Q: The target is the phosphohistidine phosphatase SixA from Snodgrassella.

Target sequence: MDLILWRHAEAEDNWNDMARKLTSKGHQQAKLSALWLQQHLPNNYQVYCSEAVRAQQTANYLKQSLTIHKSLNPDSHPLNLATFLQQQQPTATQIWVGHQPWIGQFCAYLLNGVWLPQQFWSVKKSAFWWFDIRFNQQRHQARLKVALSPTALK

Starting minibinder sequence: SISYLELVDIFMKMPKKEVMKLFIEKLSEIIKTSKNPVDKQQAQVQLNILKELEKKGEEISDNRITIIVALLAQVLDDDDDDDS

Predicted starting complex, target first:
Amino acid sequence: MDLILWRHAEAEDNWNDMARKLTSKGHQQAKLSALWLQQHLPNNYQVYCSEAVRAQQTANYLKQSLTIHKSLNPDSHPLNLATFLQQQQPTATQIWVGHQPWIGQFCAYLLNGVWLPQQFWSVKKSAFWWFDIRFNQQRHQARLKVALSPTALK
Amino acid sequence: SISYLELVDIFMKMPKKEVMKLFIEKLSEIIKTSKNPVDKQQAQVQLNILKELEKKGEEISDNRITIIVALLAQVLDDDDDDDS
């Protein structure tokens, strides 16, 4: 399975957290990430996205259909994401667009092979981590293929 | 930009013992000098892993190289970032 974890780009402040939109800088960040992803993704892939407007605006730069999934929302627990991962096809290519801290926690889970609650990665705004994941029984083995941020793509 | 991927490729083609020695040195530097506590914590985790490999006489894997290059790139990314 190919899994890309993509953090939403920079967002404005709003009294309604779920309605926060991307800043002008956030739009540029998302565009840079999406351009790189489009150049390296296969023809067939799936995009899962948080309900948050900032995540959807980020993901929409891929110009692909989005599947909204509440497990990707800001308040998600990484163990719910581990369950969601186990339900995916082993040959799938998927992008999950979501939030810190759960993206950084889930990156650590994938790389460690076990859940360690104090360990996470500092995934920057609109950065993405691309994993090659293999399943053996109820275990996974993840290889990091690439980890890029918009700063590296300028 | 392919420059990041070129760095990973360069390290994967180097002798593994030289890569491990260089990364131990760079991770030790991050632990001493970084102002980001998350980067320091991850540098310590990676350093401990490399030290254990060295003790066992084992080589650094290609996956470990990619992970450590990702950490080095994050340390150089000086963007202020919230966790939301």
């Amino acid at each position: 399975m190919d899994l890309i974890l993509w953090r939403h780009a920079e967002a404005e402040d709003n009294w309604n957290d779920m309605a926060r939109k991307l800043t002008s800088k956030g739009h540029q960040q998302a565009k840079l990430s999406a351009l790189w992803l489009q150049q390296h993704l296969p023809n067939n892939y799936q995009v899962y996205c948080s309900e948050a407007v900032r995540a959807q605006q980020t993901a929409n730069y891929l110009k692909q259909s989005l599947t909204i999934h509440k497990s990707l929302n800001p308040d998600s627990h990484p163990l719910n994401l581990a369950t969601f991962l186990q339900q995916q096809q082993p040959t799938a290519t998927q992008i999950w667009v979501g939030h810190q801290p759960w993206i950084g926690q889930f990156c650590a889970y994938l790389l460690n092979g076990v859940w360690l609650p104090q360990q996470f990665w500092s995934v920057k705004k609109s950065a993405f981590w691309w994993f090659d994941i293999r399943f053996n029984q109820q275990r996974h083995q993840a290889r990091l293929k690439v980890a890029l941020s918009p700063t590296a793509l300028k | 930009s392919i420059s990041y991927l070129e760095l990973v490729d360069i390290f994967m083609k180097m002798p593994k013992k030289e890569v491990m020695k260089l990364f131990i040195e760079k991770l030790s530097e991050i632990i001493k000098t970084s102002k980001n506590p998350v980067d320091k914590q991850q540098a310590q985790v990676q350093l401990n892993i490399l030290k254990e490999l060295e003790k066992k006489g084992e080589e650094i894997s290609d996956n470990r190289i990619t992970i450590i290059v990702a950490l080095l790139a994050q340390v150089l990314d000086d963007d202020d970032d919230d966790d939301s």

A: Every structure and binding outcome here is predicted rather than measured.

Q: The first step swaps S to V at binder position 84. True or false: this favors predicted binding.

A: False; it comes out about the same, so the starting design stays. This terminal residue hydrogen-bonds to target H8 through its backbone. Valine keeps that bond, adds another to target R54 and rests against target P74. Backbone bonds need no particular side chain, which may explain the tie.

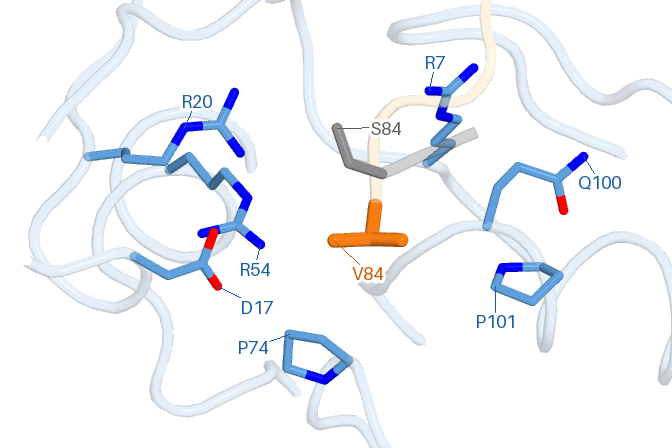
S to V at position 84, with the old side chain gray, the new one orange and target residues, including R54 and P74, blue. These views use one predicted model apiece and draw its polar contacts as dashes; the text goes by what most predictions agree on, which may be fewer bonds.

Q: Can Y to H at position 4 out-bind the starting design in the predictions?

A: Yes, by a large margin, and it becomes the best design so far. In the binder's first helix, tyrosine lies against target strand residues V146, A147 and L148. Histidine keeps the first two contacts and hydrogen-bonds to the A147 backbone. A ring that both covers the strand and satisfies a polar backbone group plausibly fits better. Elsewhere, binder V45 gains contact with target Q119, and binder S84 with target R20.

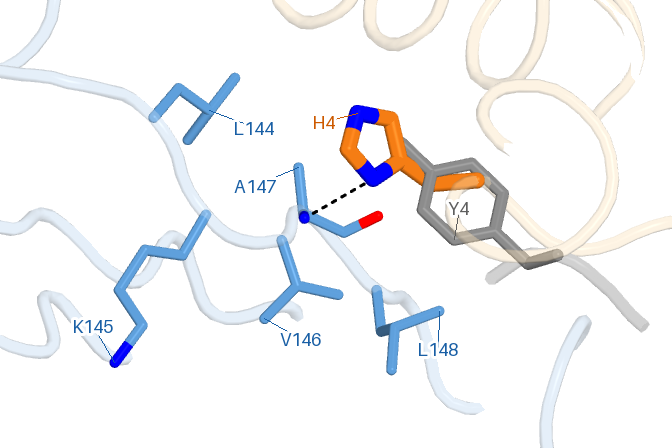
Y to H at position 4, beside target L144 through L148.

Q: With H4 in place, tag S to V at position 84 as a prediction: better, worse or tie.

A: Tie, so serine stays. Valine retains backbone bonds to target H8 and R54, loses the one to R20, and touches Q100 instead of hydrogen-bonding to it. These details at the tip seem to matter little.

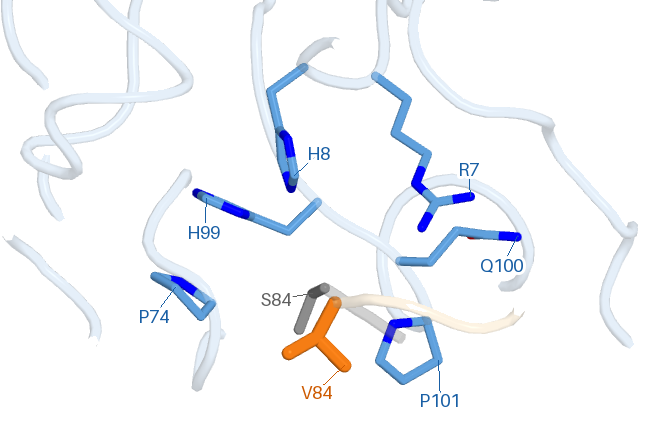
S to V at position 84, near target H8, H99 and Q100.

Q: Should S to F at position 3, D to Q at 81 and S to Q at 84 go into affinity maturation?

A: No; together they are predicted to undermine binding. Binder S3 only grazes the target, and phenylalanine finds no lasting partner. Neutral Q81 loses aspartate's salt bridge to target R7, while Q84 loses the terminal hydrogen bonds. A loosened tail may be the cost, but no single swap can be blamed.

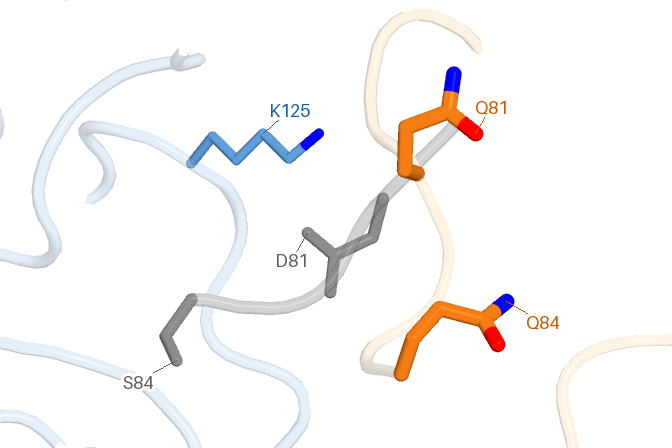
S to Q at position 84 and D to Q at 81, with target K125 and the old binder overlaid on the new pose.

Q: Does V to I at position 45 improve predicted binding, or is it a liability?

A: Neither; it's neutral, and valine stays. Both side chains meet target Q119 from the binder's third helix, so the extra carbon apparently adds little.

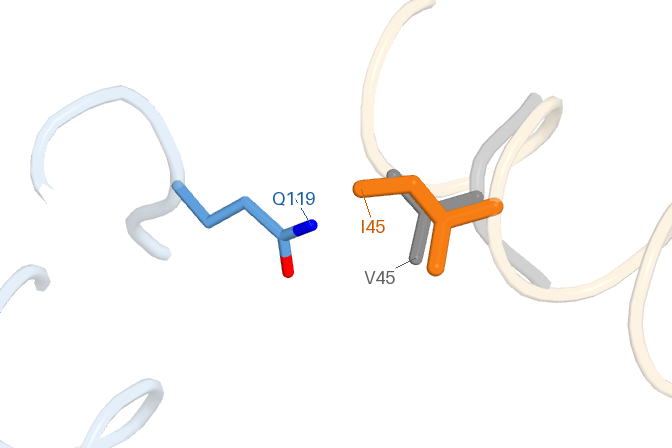
V to I at position 45, beside target Q119.

Q: True or false: H to F at position 4, L to E at 5 and V to I at 45 would favor modelled binding over the best design so far.

A: False; they are predicted to disfavor it and are dropped. Phenylalanine covers target V146 through L148 but cannot make histidine's hydrogen bond. Binder L5 sits against hydrophobic target W36 and V146, whereas charged glutamate only brushes W36 and H40. Binder I45 still meets target Q119 and is neutral alone, so suspicion falls on the other two swaps.

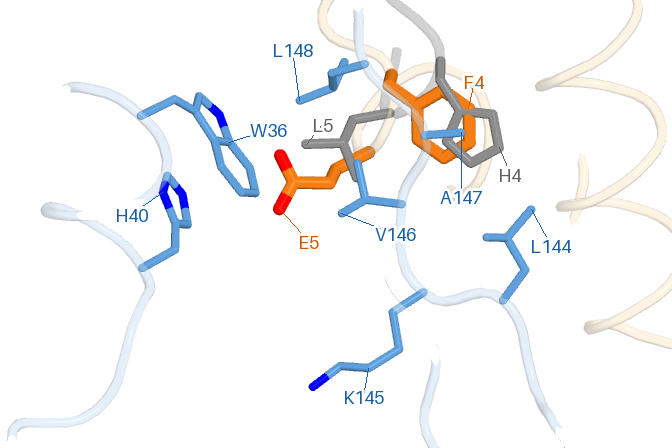
H to F at position 4 and L to E at 5, near target W36, H40 and V146 through L148.

Q: Can H to Q at position 4, A to I at 70 and D to W at 82 out-bind the best design so far?

A: No, the prediction falls far short. This variant cannot be placed reliably on the target, so its contacts are unknown. Beforehand, binder H4 bonds to target A147, A70 sits against target W129, and D82 skims target R7. Isoleucine might crowd the tryptophan, but that is a guess.

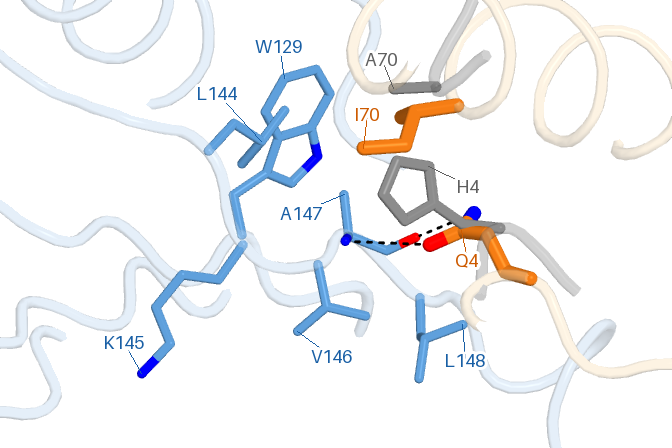
H to Q at position 4 and A to I at 70, with target W129 and L144 through L148.

Q: Which predicted tag fits L to F at position 5, D to L at 79 and S to P at 84: better, worse or tie?

A: Worse. None of the new residues holds a steady contact. Position 5 lets go of target W36 and V146, position 79 loses its salt bridge to target K25 and backbone bond to K124, and position 84 loses its hydrogen bonds. Any of these could contribute.

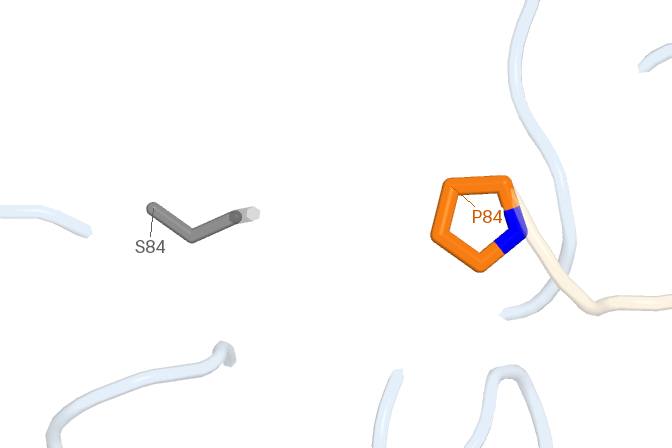
S to P at position 84, with the old binder overlaid on the new pose and no target residue close enough to draw.

Q: Should D to S at position 83 go into affinity maturation?

A: Optional; predicted binding seems unaffected, and it isn't carried forward. Serine keeps the backbone bond to target R7 and adds hydrogen bonds to target K125, while binder S84 loses its bond to target R54. Polar contacts in this tail may trade off easily.

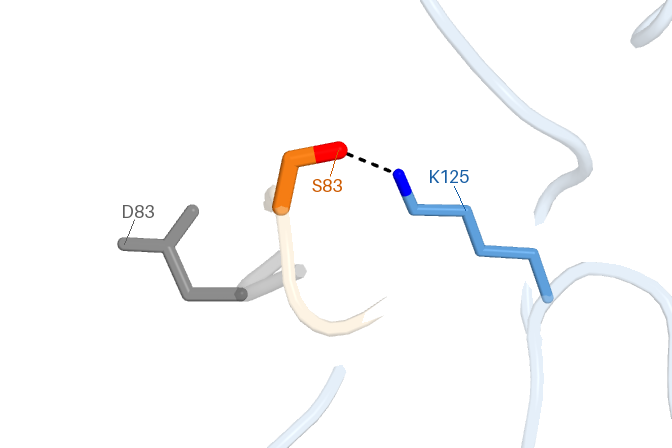
D to S at position 83, near target K125, with the old binder overlaid on the new pose.

Q: Does combining S to D at position 1, Q to Y at 46 and D to E at 77 improve binding, or is it a liability?

A: It's a predicted liability. Position 1 stays marginal, and position 46 still leans on target W121. Binder E77 keeps the hydrogen bond to target S149 and touches K124, but leaves T151. Contacts with target Q119, K25 and R20 vanish elsewhere, suggesting a wider shift whose source is unclear.

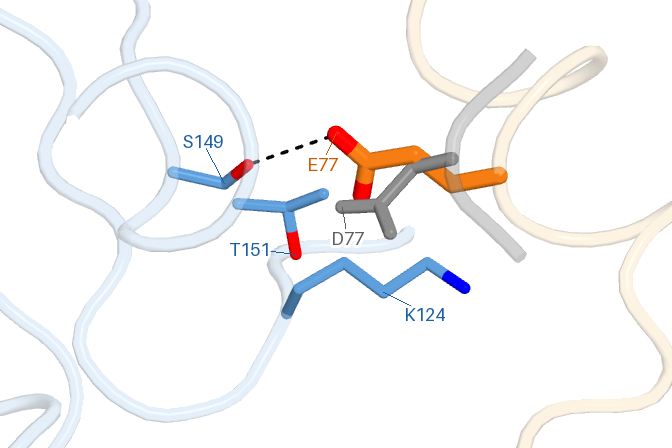
D to E at position 77, among target K124, S149 and T151.

Q: True or false: H to V at position 4, L to I at 5 and D to Y at 82 would favor computed binding.

A: False; they are expected to weaken it. Binder V4 touches only target L148, giving up V146 and the A147 bond. I5 keeps leucine's partners and adds target L148, while Y82 finds none. Binder N63 and Q74 also lose bonds to the target backbone. Valine may be too short to replace a ring, though it isn't tried alone.

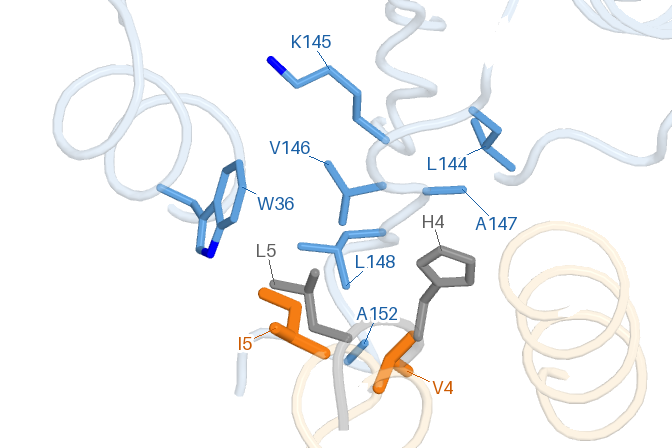
H to V at position 4 and L to I at 5, near target W36 and V146 through L148.

Q: Can Q to F at position 41, I to L at 67 and S to N at 84 out-bind the best design so far?

A: No, predicted binding is far weaker. Phenylalanine cannot make glutamine's hydrogen bond to the target Q118 backbone. Binder L67 keeps target L111 and W121 but trades L144 for W129, while N84 remains hydrogen-bonded. Binder H4 also loses target A147, and L5 loses target W36, so the binder may sit differently.

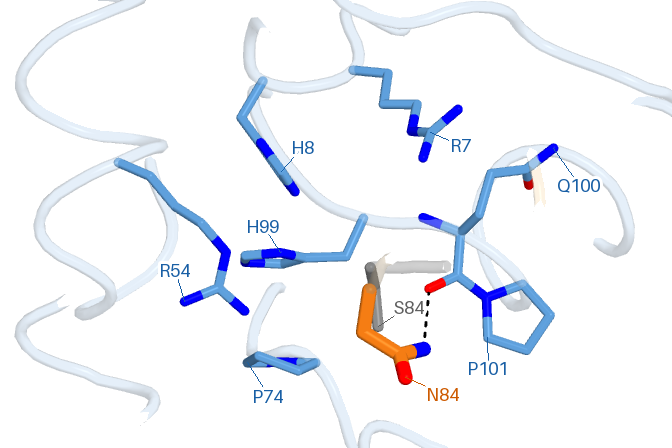
S to N at position 84, near target H8, R54, H99 and Q100.

Q: Tag the prediction for H to W at position 4, Q to S at 74 and D to Q at 80: better, worse or tie.

A: Tie, so nothing changes. Tryptophan lacks histidine's hydrogen bond but spreads across target L144 through A147. The shorter S74 loses the bond to the target S122 backbone, and Q80, previously a free aspartate, just grazes target K125. The broad ring may offset the lost bonds.

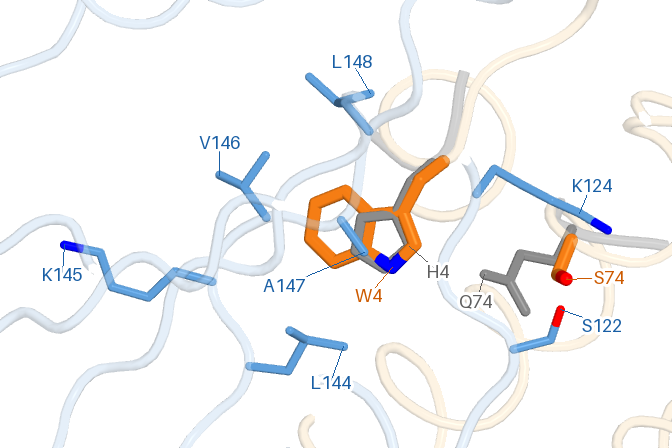
H to W at position 4 and Q to S at 74, with target S122, K124 and L144 through L148.

Q: Should Q to M at position 74, D to E at 79 and S to E at 84 go into affinity maturation?

A: Optional; modelled binding is about the same, and they are left out. Methionine exchanges the bond to target S122 for nonpolar contact with W121 and W129. Binder E79 keeps aspartate's contacts. E84 forms a salt bridge with target R7 and hydrogen bonds with H8 and H99, yet the set brings no net gain.

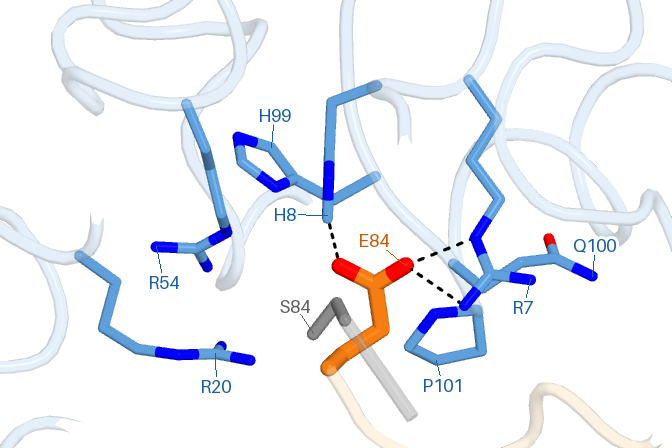
S to E at position 84, among target R7, H8, R20 and H99.

Q: Are L to F at position 5, Q to I at 42 and Q to Y at 46 an improvement or a liability?

A: A large predicted liability, with no trustworthy placement to read contacts from. Beforehand, binder L5 meets target W36 and V146, both glutamines touch target W121, and Q42 bonds to the target F120 backbone. Isoleucine's side chain cannot make that bond, but the other two swaps also appear in earlier losing sets, so the cause stays open.

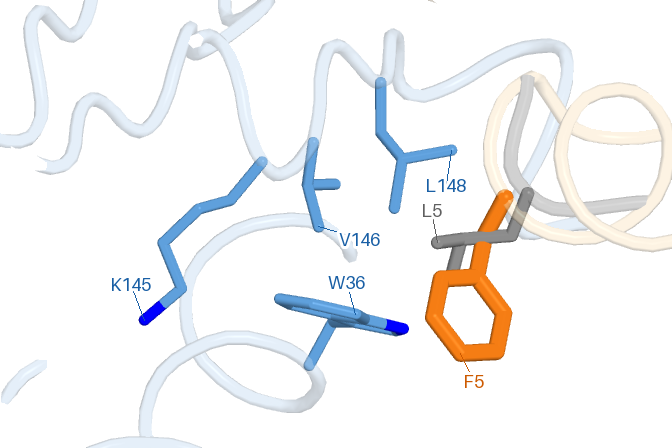
L to F at position 5, with target W36, V146 and L148.

Q: True or false: T to S at position 66, D to E at 77 and D to G at 78 would favor predicted binding.

A: True, and this becomes the best design so far. Where threonine rests against target L144, serine hydrogen-bonds to its backbone. The longer E77 forms a salt bridge with target K124, keeping the S149 bond and touching T151 without bonding to it. Binder D78 has no stable partner, whereas flexible glycine bonds through its backbone to target K124. Binder D79 loses its bridge to target K25. Since E77 also appears in a losing set, any benefit from it may depend on its companions.

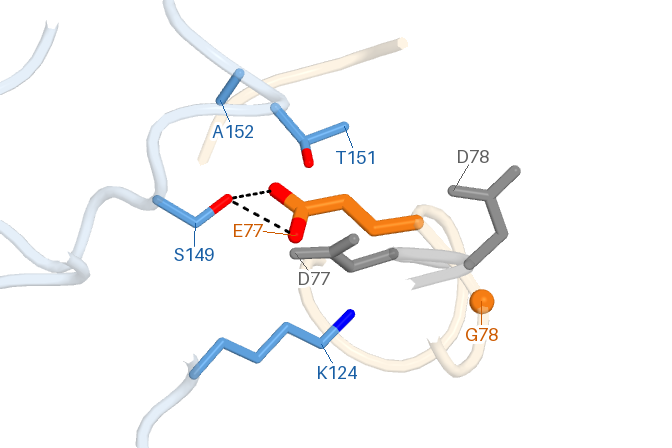
D to E at position 77 and D to G at 78, near target K124, S149 and T151.

Q: Which design is best overall?

A: The one carrying Y to H at position 4, T to S at 66, D to E at 77 and D to G at 78. It is predicted to bind far better than the start, with a confidently modelled interface.

Final sequence: SISHLELVDIFMKMPKKEVMKLFIEKLSEIIKTSKNPVDKQQAQVQLNILKELEKKGEEISDNRISIIVALLAQVLEGDDDDDS

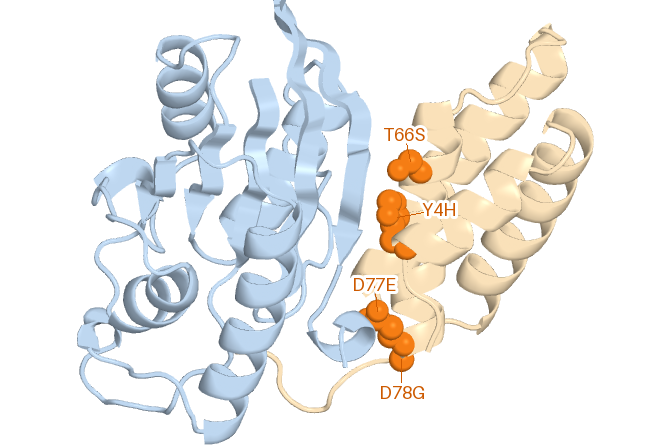
The final complex, with the target pale blue, the binder pale orange and side chains that differ from the start as orange spheres.

Q: What does this target want from a binder?

A: The predictions favor hydrophobic contact surrounded by hydrogen bonds to the target's backbone. Nonpolar binder L5, V38, I67, A70 and L71 cover a surface including target W36, W121, W129, L144 and V146. Polar binder H4, Q41, Q42, N63, S66 and Q74 supply the backbone bonds. Histidine at position 4 is the only gain traced to a single swap, though tryptophan there ties in combination, as do serine and methionine at 74. Alongside S66, glutamate at 77 and glycine at 78 are favored, both engaging target K124.

The predictions disfavor sets that put phenylalanine, glutamine or valine at position 4, replace L5, enlarge A70 or make Q41 or Q42 nonpolar, although none of those swaps is isolated. Extra contacts at positions 83 and 84 bring no predicted gain.